The target is the plasmid maintenance system killer protein from Chitinophaga barathri.

Target sequence: MIKSFRSKALRACWVDDNCYKLPQSILNKIRWILQIVDLAQAVPDDLCQLDLHPLKGNYKGYWSVKVNGNYRIVFTFINGNAYDVDYIDYH

Starting nanobody binder, numbered sequentially along the chain: QVQLQESGGGLVQAGGSLRLSCAASGQGLILIAMGWFRQAPGKEREFVALIRIKTGRAYYADSVQGRFTISRDNAETTVYLQMNSLKPEDTAVYYCAAWYEDVSNRDIFYRYWGQGTQVTVSS

Every structure and binding effect here is a model prediction, and none is an experimental finding.

Does a variant with Y59Q, Y110W and R111T show enhanced affinity over the starting design? No, predicted affinity is greatly diminished. Binder Y59 in CDR2 and Y110 in CDR3 only graze the target, while neighbouring R111 rests against target M1. The variant cannot be placed reliably, so no single substitution can be blamed, and the start remains the working design.

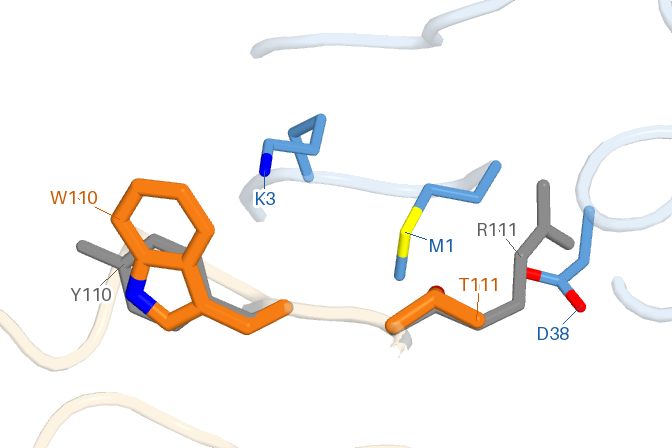
R111T and Y110W on the earlier pose near target M1, K3 and D38, with old side chains gray, new ones orange and target residues blue. Each close-up shows one of several predicted models, with close polar atoms joined by dashes; the description keeps to bonds found in a majority of the models.

If we introduce T55Y, D107Q and F109Y, should we expect the binder to improve? No, expect a decline. Binder T55 in CDR2 hydrogen-bonds to target D17. In CDR3, D107 makes little contact, but F109 lies against target K3, S4, F5, R11 and V15. Tyrosine adds bulk at two engaged positions and may crowd them, though the variant's pose is too uncertain to tell.

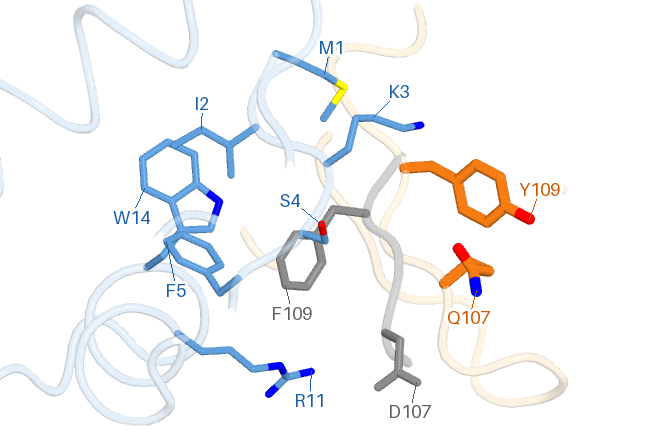
F109Y and D107Q on the earlier pose near target M1 to F5, R11 and W14.

Would W99D with R111V improve, impair or maintain binding? The pair likely impairs it severely. Binder W99 in CDR3 hydrogen-bonds to target D38, and an aspartate would replace that donor with a potentially repelling charge. Valine may also be too short to reach target M1 as R111 does. With no dependable pose, both explanations remain guesses.

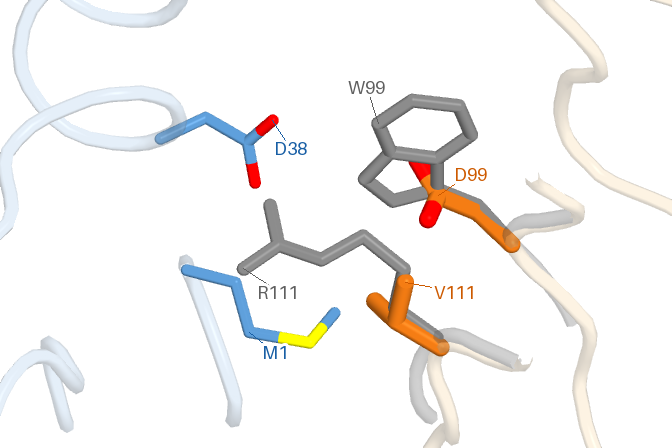
R111V and W99D on the earlier pose near target M1 and D38.

What are Y59F and F109L likely to do to binding? They likely enhance it greatly. Without its hydroxyl, binder residue 59 goes from skimming the surface to packing against target Q35. L109 keeps both backbone hydrogen bonds to target K3 and still touches K3, F5 and V15, giving up S4 and R11. Binder K54 also stops packing on target D16. A smaller hydrophobic residue may sit more comfortably at 109, but this step cannot divide the credit. Both substitutions enter the working design.

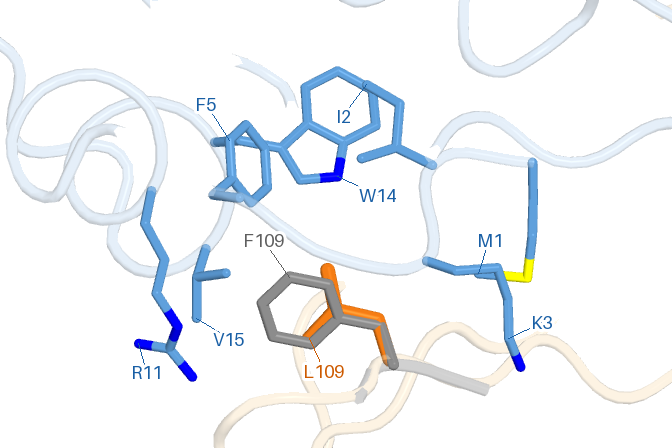
F109L near target M1, I2, K3, F5, R11, W14 and V15.

Should an R57N variant bind worse than the working design? Yes, it is predicted to be worse. Binder R57 in CDR2 forms a salt bridge with target D17 and packs against D17 and R31, despite sharing R31's charge. Asparagine offers only a hydrogen bond to D17. Binder F59 moves from target Q35 to R31, and framework F47 loses target L39. Here, the lost contacts seem to outweigh any relief from repulsion.

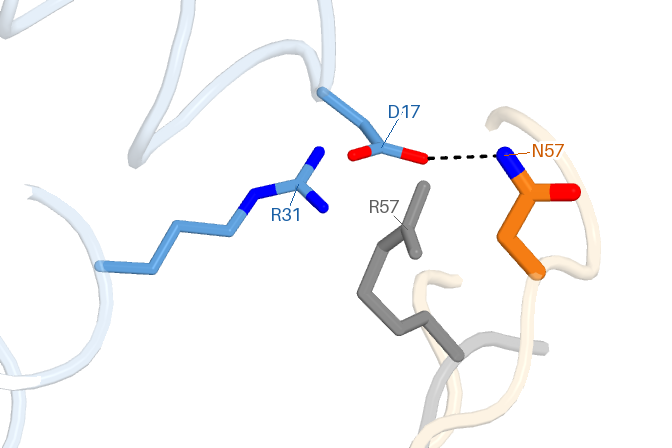
R57N near target D17 and R31.

Does R57N combined with F59Y and R111N show enhanced affinity? No, predicted affinity falls sharply, and no convincing pose emerges. In the working design, binder R111 touches target M1 and holds D38 through a salt bridge and a hydrogen bond to its backbone. Short, neutral asparagine cannot form that salt bridge. Its loss, or the hydroxyl restored at 59, may explain why this variant fares worse than R57N alone.

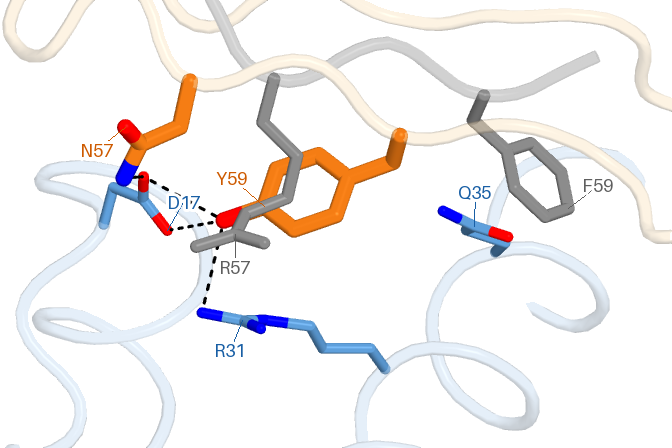
F59Y and R57N near target D17, R31 and Q35.

If we introduce R52Y, R57N and R106N, should we expect an improvement? Yes, an improvement is expected. In CDR2, binder Y52 keeps arginine's hydrogen bond to the target W14 backbone and its packing on W14 and D17. N57 again hydrogen-bonds to D17, with F59 turning to R31. In CDR3, N106 lets go of target R11, and binder D107 takes over the backbone hydrogen bond and packs there too.

Two positive charges have left the vicinity of target R11 and R31, which may help. Since R57N hurts alone, the gain probably depends on its companions. All three are carried forward.

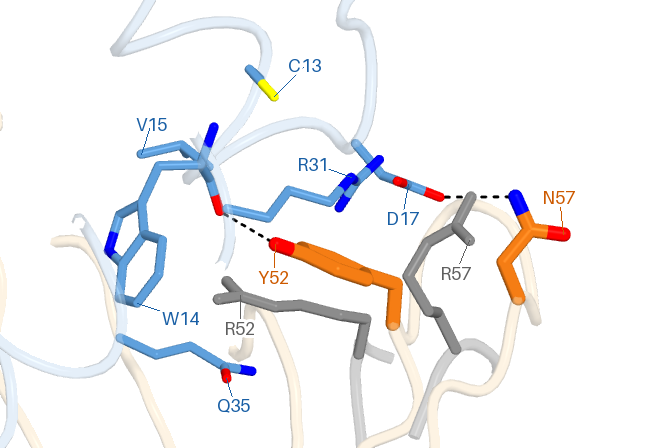
R52Y and R57N near target C13, W14, V15, D17, R31 and Q35.

Would the reversal L109F improve, impair or maintain binding? It likely impairs it badly. Binder residue 109 loses its backbone-to-backbone hydrogen bond with target K3 and its contact with F5. Binder I108 leaves K3, and the contacts around target R11 rearrange. The rigid ring apparently disturbs how CDR3 lies along the target's N-terminal segment, which suggests that leucine contributed to the earlier gain.

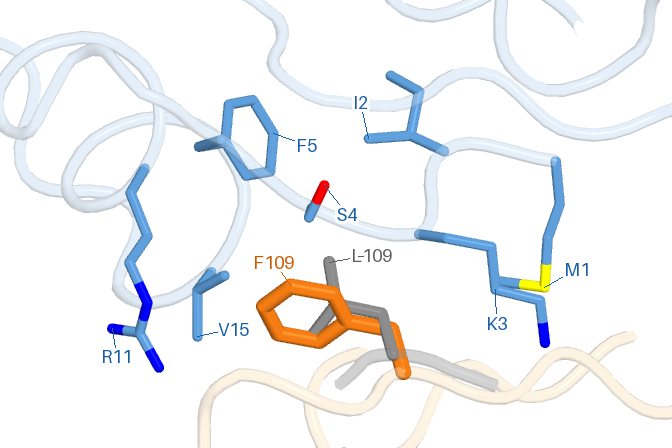
L109F near target M1 to F5, R11 and V15.

What are I108V and L109M likely to do to binding? They likely diminish it. The shorter binder V108 hardly reaches target K3. M109 keeps leucine's packing and adds target I2, but loses the backbone-to-backbone bond with K3, while binder D107 releases R11. Extra packing seems a poor exchange for those hydrogen bonds, although either substitution could be responsible.

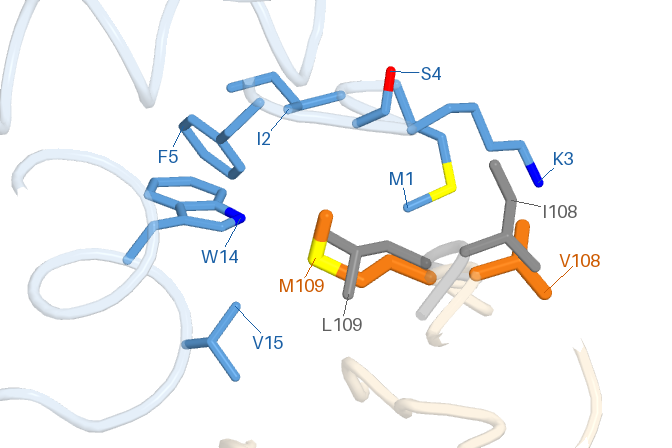
L109M and I108V near target M1 to F5, W14 and V15.

Should an E101K variant bind worse than the working design? Yes, far worse by prediction. Binder E101 in CDR3 forms a salt bridge with R11 on a target helix. Lysine turns that attraction into likely repulsion, and the binder is modelled in a different pose, with K101 against target M1.

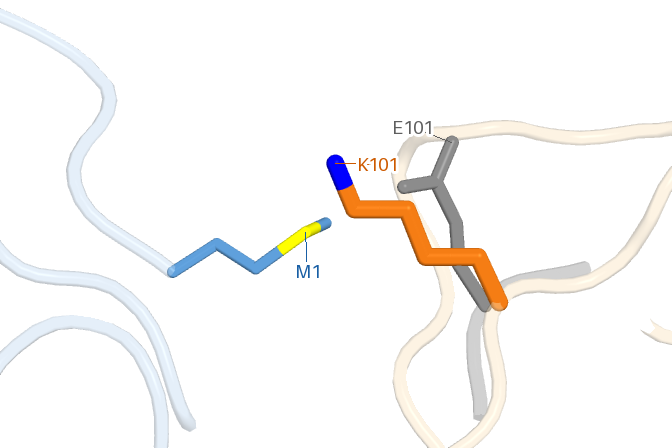
E101K near target M1, with the old binder laid onto the new pose.

Does the uncharged substitution E101L show enhanced affinity? No, predicted affinity is again much lower. Binder L101 only brushes target R11 and V15. The pose shifts, costing binder T55 its packing on D17, D107 its hydrogen bond to R11 and I108 its contact with K3. Leucine brings no repelling charge, so the salt bridge itself appears to matter.

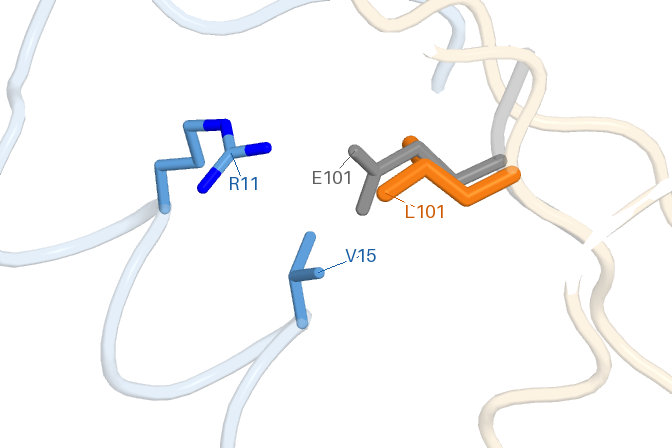
E101L near target R11 and V15.

If we introduce Y52F, should we expect the binder to improve? No, expect a steep decline. Only a hydroxyl is removed, but with it goes binder Y52's means of hydrogen-bonding to the target W14 backbone. The binder adopts another pose, with F52 against target I36, L39, A40, D46 and L47. An aromatic ring alone seems insufficient to hold CDR2 in place.

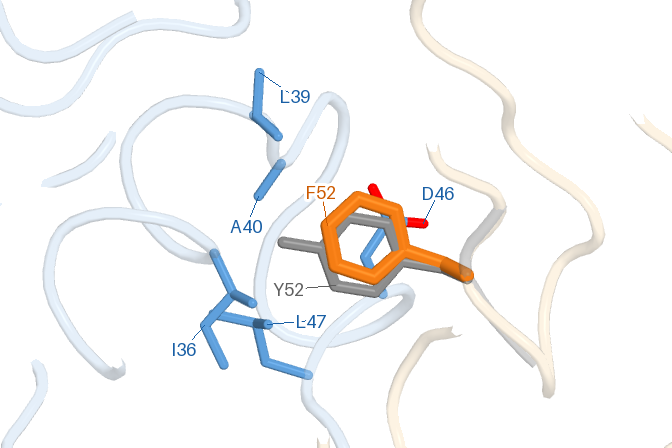
Y52F near target I36, L39, A40, D46 and L47, with the old binder laid onto the new pose.

Would D107M improve, impair or maintain binding? It likely impairs it heavily, leaving no trustworthy pose. Binder D107 packs against target R11 and hydrogen-bonds to it through the backbone. Methionine has the same backbone, so that bond does not readily explain the result. Aspartate may shape the loop or supply useful negative charge near R11.

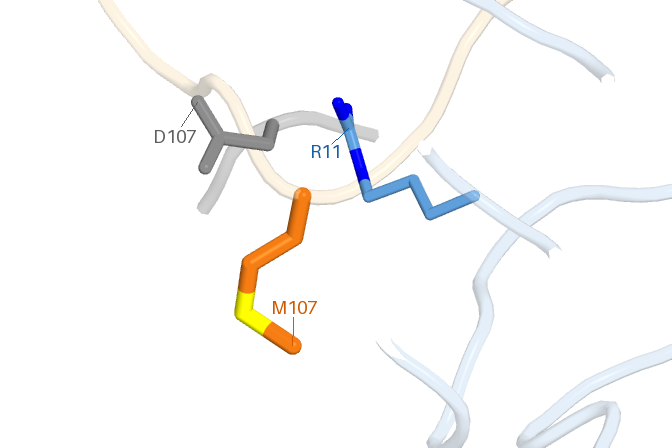
D107M on the earlier pose near target R11.

What are T55Y and Y110I likely to do to binding? They likely weaken it greatly, and the pose becomes uncertain. Binder T55 both packs against and hydrogen-bonds to target D17, whereas Y110 scarcely meets M1 and K3. Both variants containing T55Y fare poorly, hinting that a small polar residue suits this spot, but neither tests it alone.

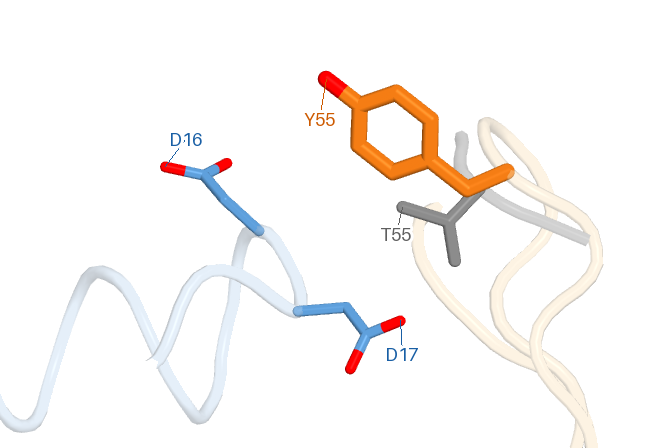
T55Y on the earlier pose near target D16 and D17.

Should a Y52D variant bind worse than the working design? Yes, it is expected to be much worse, with no well-defined pose. Aspartate lacks both the ring that binder Y52 lays against target W14 and D17 and the donor it offers the W14 backbone. It would also bring negative charge close to target D16 and D17.

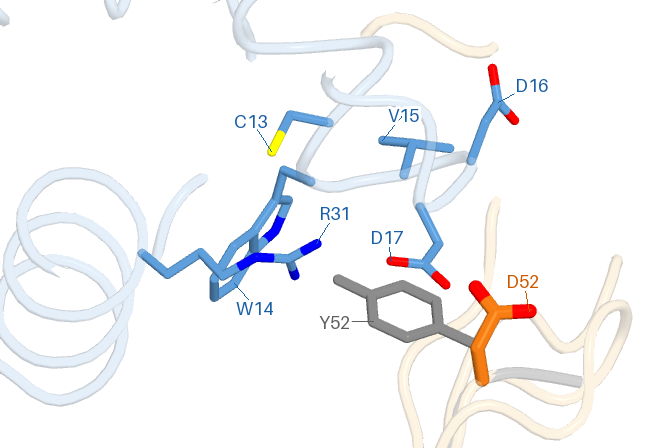
Y52D on the earlier pose near target C13 to D17 and R31.

Does the I108Y variant show enhanced affinity? Yes, predicted affinity is enhanced. Binder residue 108 trades packing on target K3 for packing on S4, while D107 stops packing on R11 but keeps its hydrogen bond. A broad ring with a polar tip may suit this stretch of target loop, though the contacts do not clearly account for the gain. I108Y joins the working design.

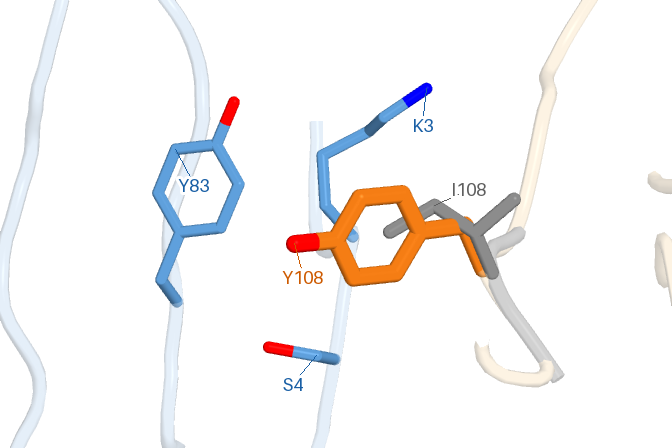
I108Y near target K3, S4 and Y83.

If we restore arginine with Y52R, should we expect an improvement? No, expect a decline. Binder R52 still hydrogen-bonds to the target W14 backbone and touches D17, but no longer packs against W14. Keeping the bond may be why it suffers less than phenylalanine or aspartate. Tyrosine appears best because it supplies both donor and ring.

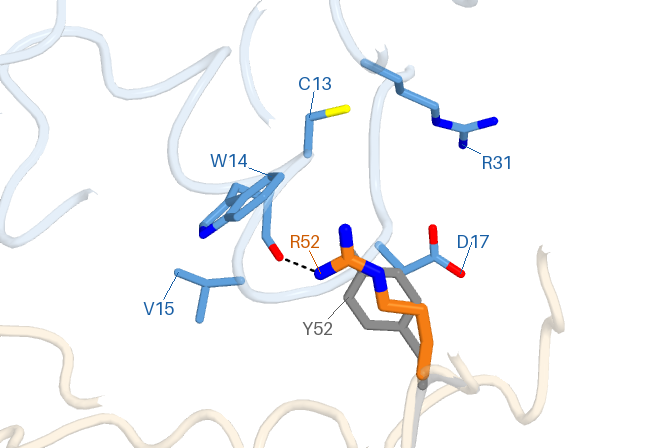
Y52R near target C13, W14, V15, D17 and R31.

Would I32M, Y52H and Y108D improve, impair or maintain binding? They likely impair it greatly. In CDR1, binder M32 adds target W14 to isoleucine's contact with V15. However, the shorter H52 loses both its hydrogen bond and its packing with W14, keeping only D17, and D108 finds no lasting partner. Binder L109 loses its backbone-to-backbone bond with K3, and E101 comes near the like-charged target D16. These losses cannot be assigned to one substitution.

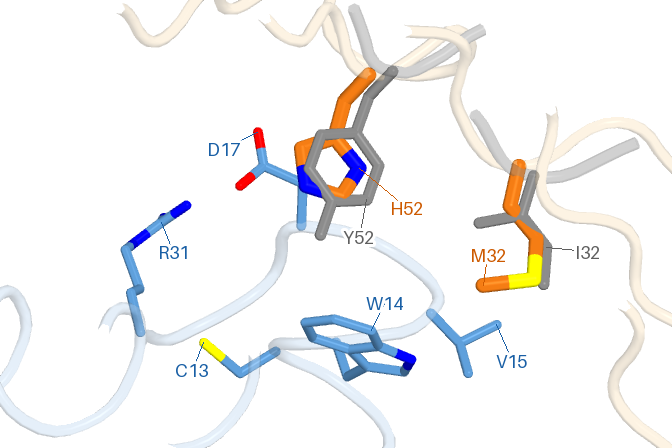
Y52H and I32M near target C13, W14, V15, D17 and R31.

The best design overall carries R52Y, R57N, Y59F, R106N, I108Y and F109L. It has a confidently modelled interface and is predicted to bind far better than the start.

Final sequence: QVQLQESGGGLVQAGGSLRLSCAASGQGLILIAMGWFRQAPGKEREFVALIYIKTGNAFYADSVQGRFTISRDNAETTVYLQMNSLKPEDTAVYYCAAWYEDVSNNDYLYRYWGQGTQVTVSS

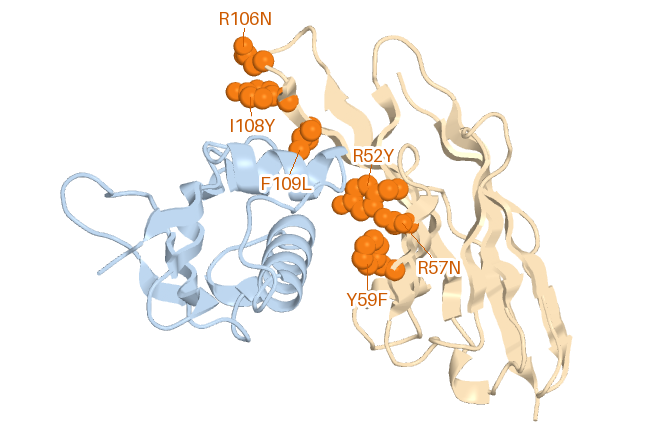
The final complex, with the target pale blue, the binder pale orange and side chains that differ from the start as orange spheres.

What does this target want from a binder? In CDR3, the predictions favor leucine at 109, packing on target I2, K3, F5 and V15 while its backbone pairs with K3, and tyrosine at 108 against S4. They favor acidic residues at 101 and 107 near target R11. In CDR2, they favor tyrosine at 52, which both covers W14 and hydrogen-bonds to its backbone.

The evidence is less direct for the polar T55 and N57 at target D17, F59 at R31, and W99 and R111 at D38, since none is shown to help on its own. Binder I32 on target V15, and framework F37, F47 and W113 on target Q35 and L39, complete the modelled interface.

The predictions argue against losing the negative charge at 101, putting methionine at 107 or an aromatic ring at 109, and giving up either the donor or the ring at 52. They also disfavor replacing R57 with asparagine without accompanying changes.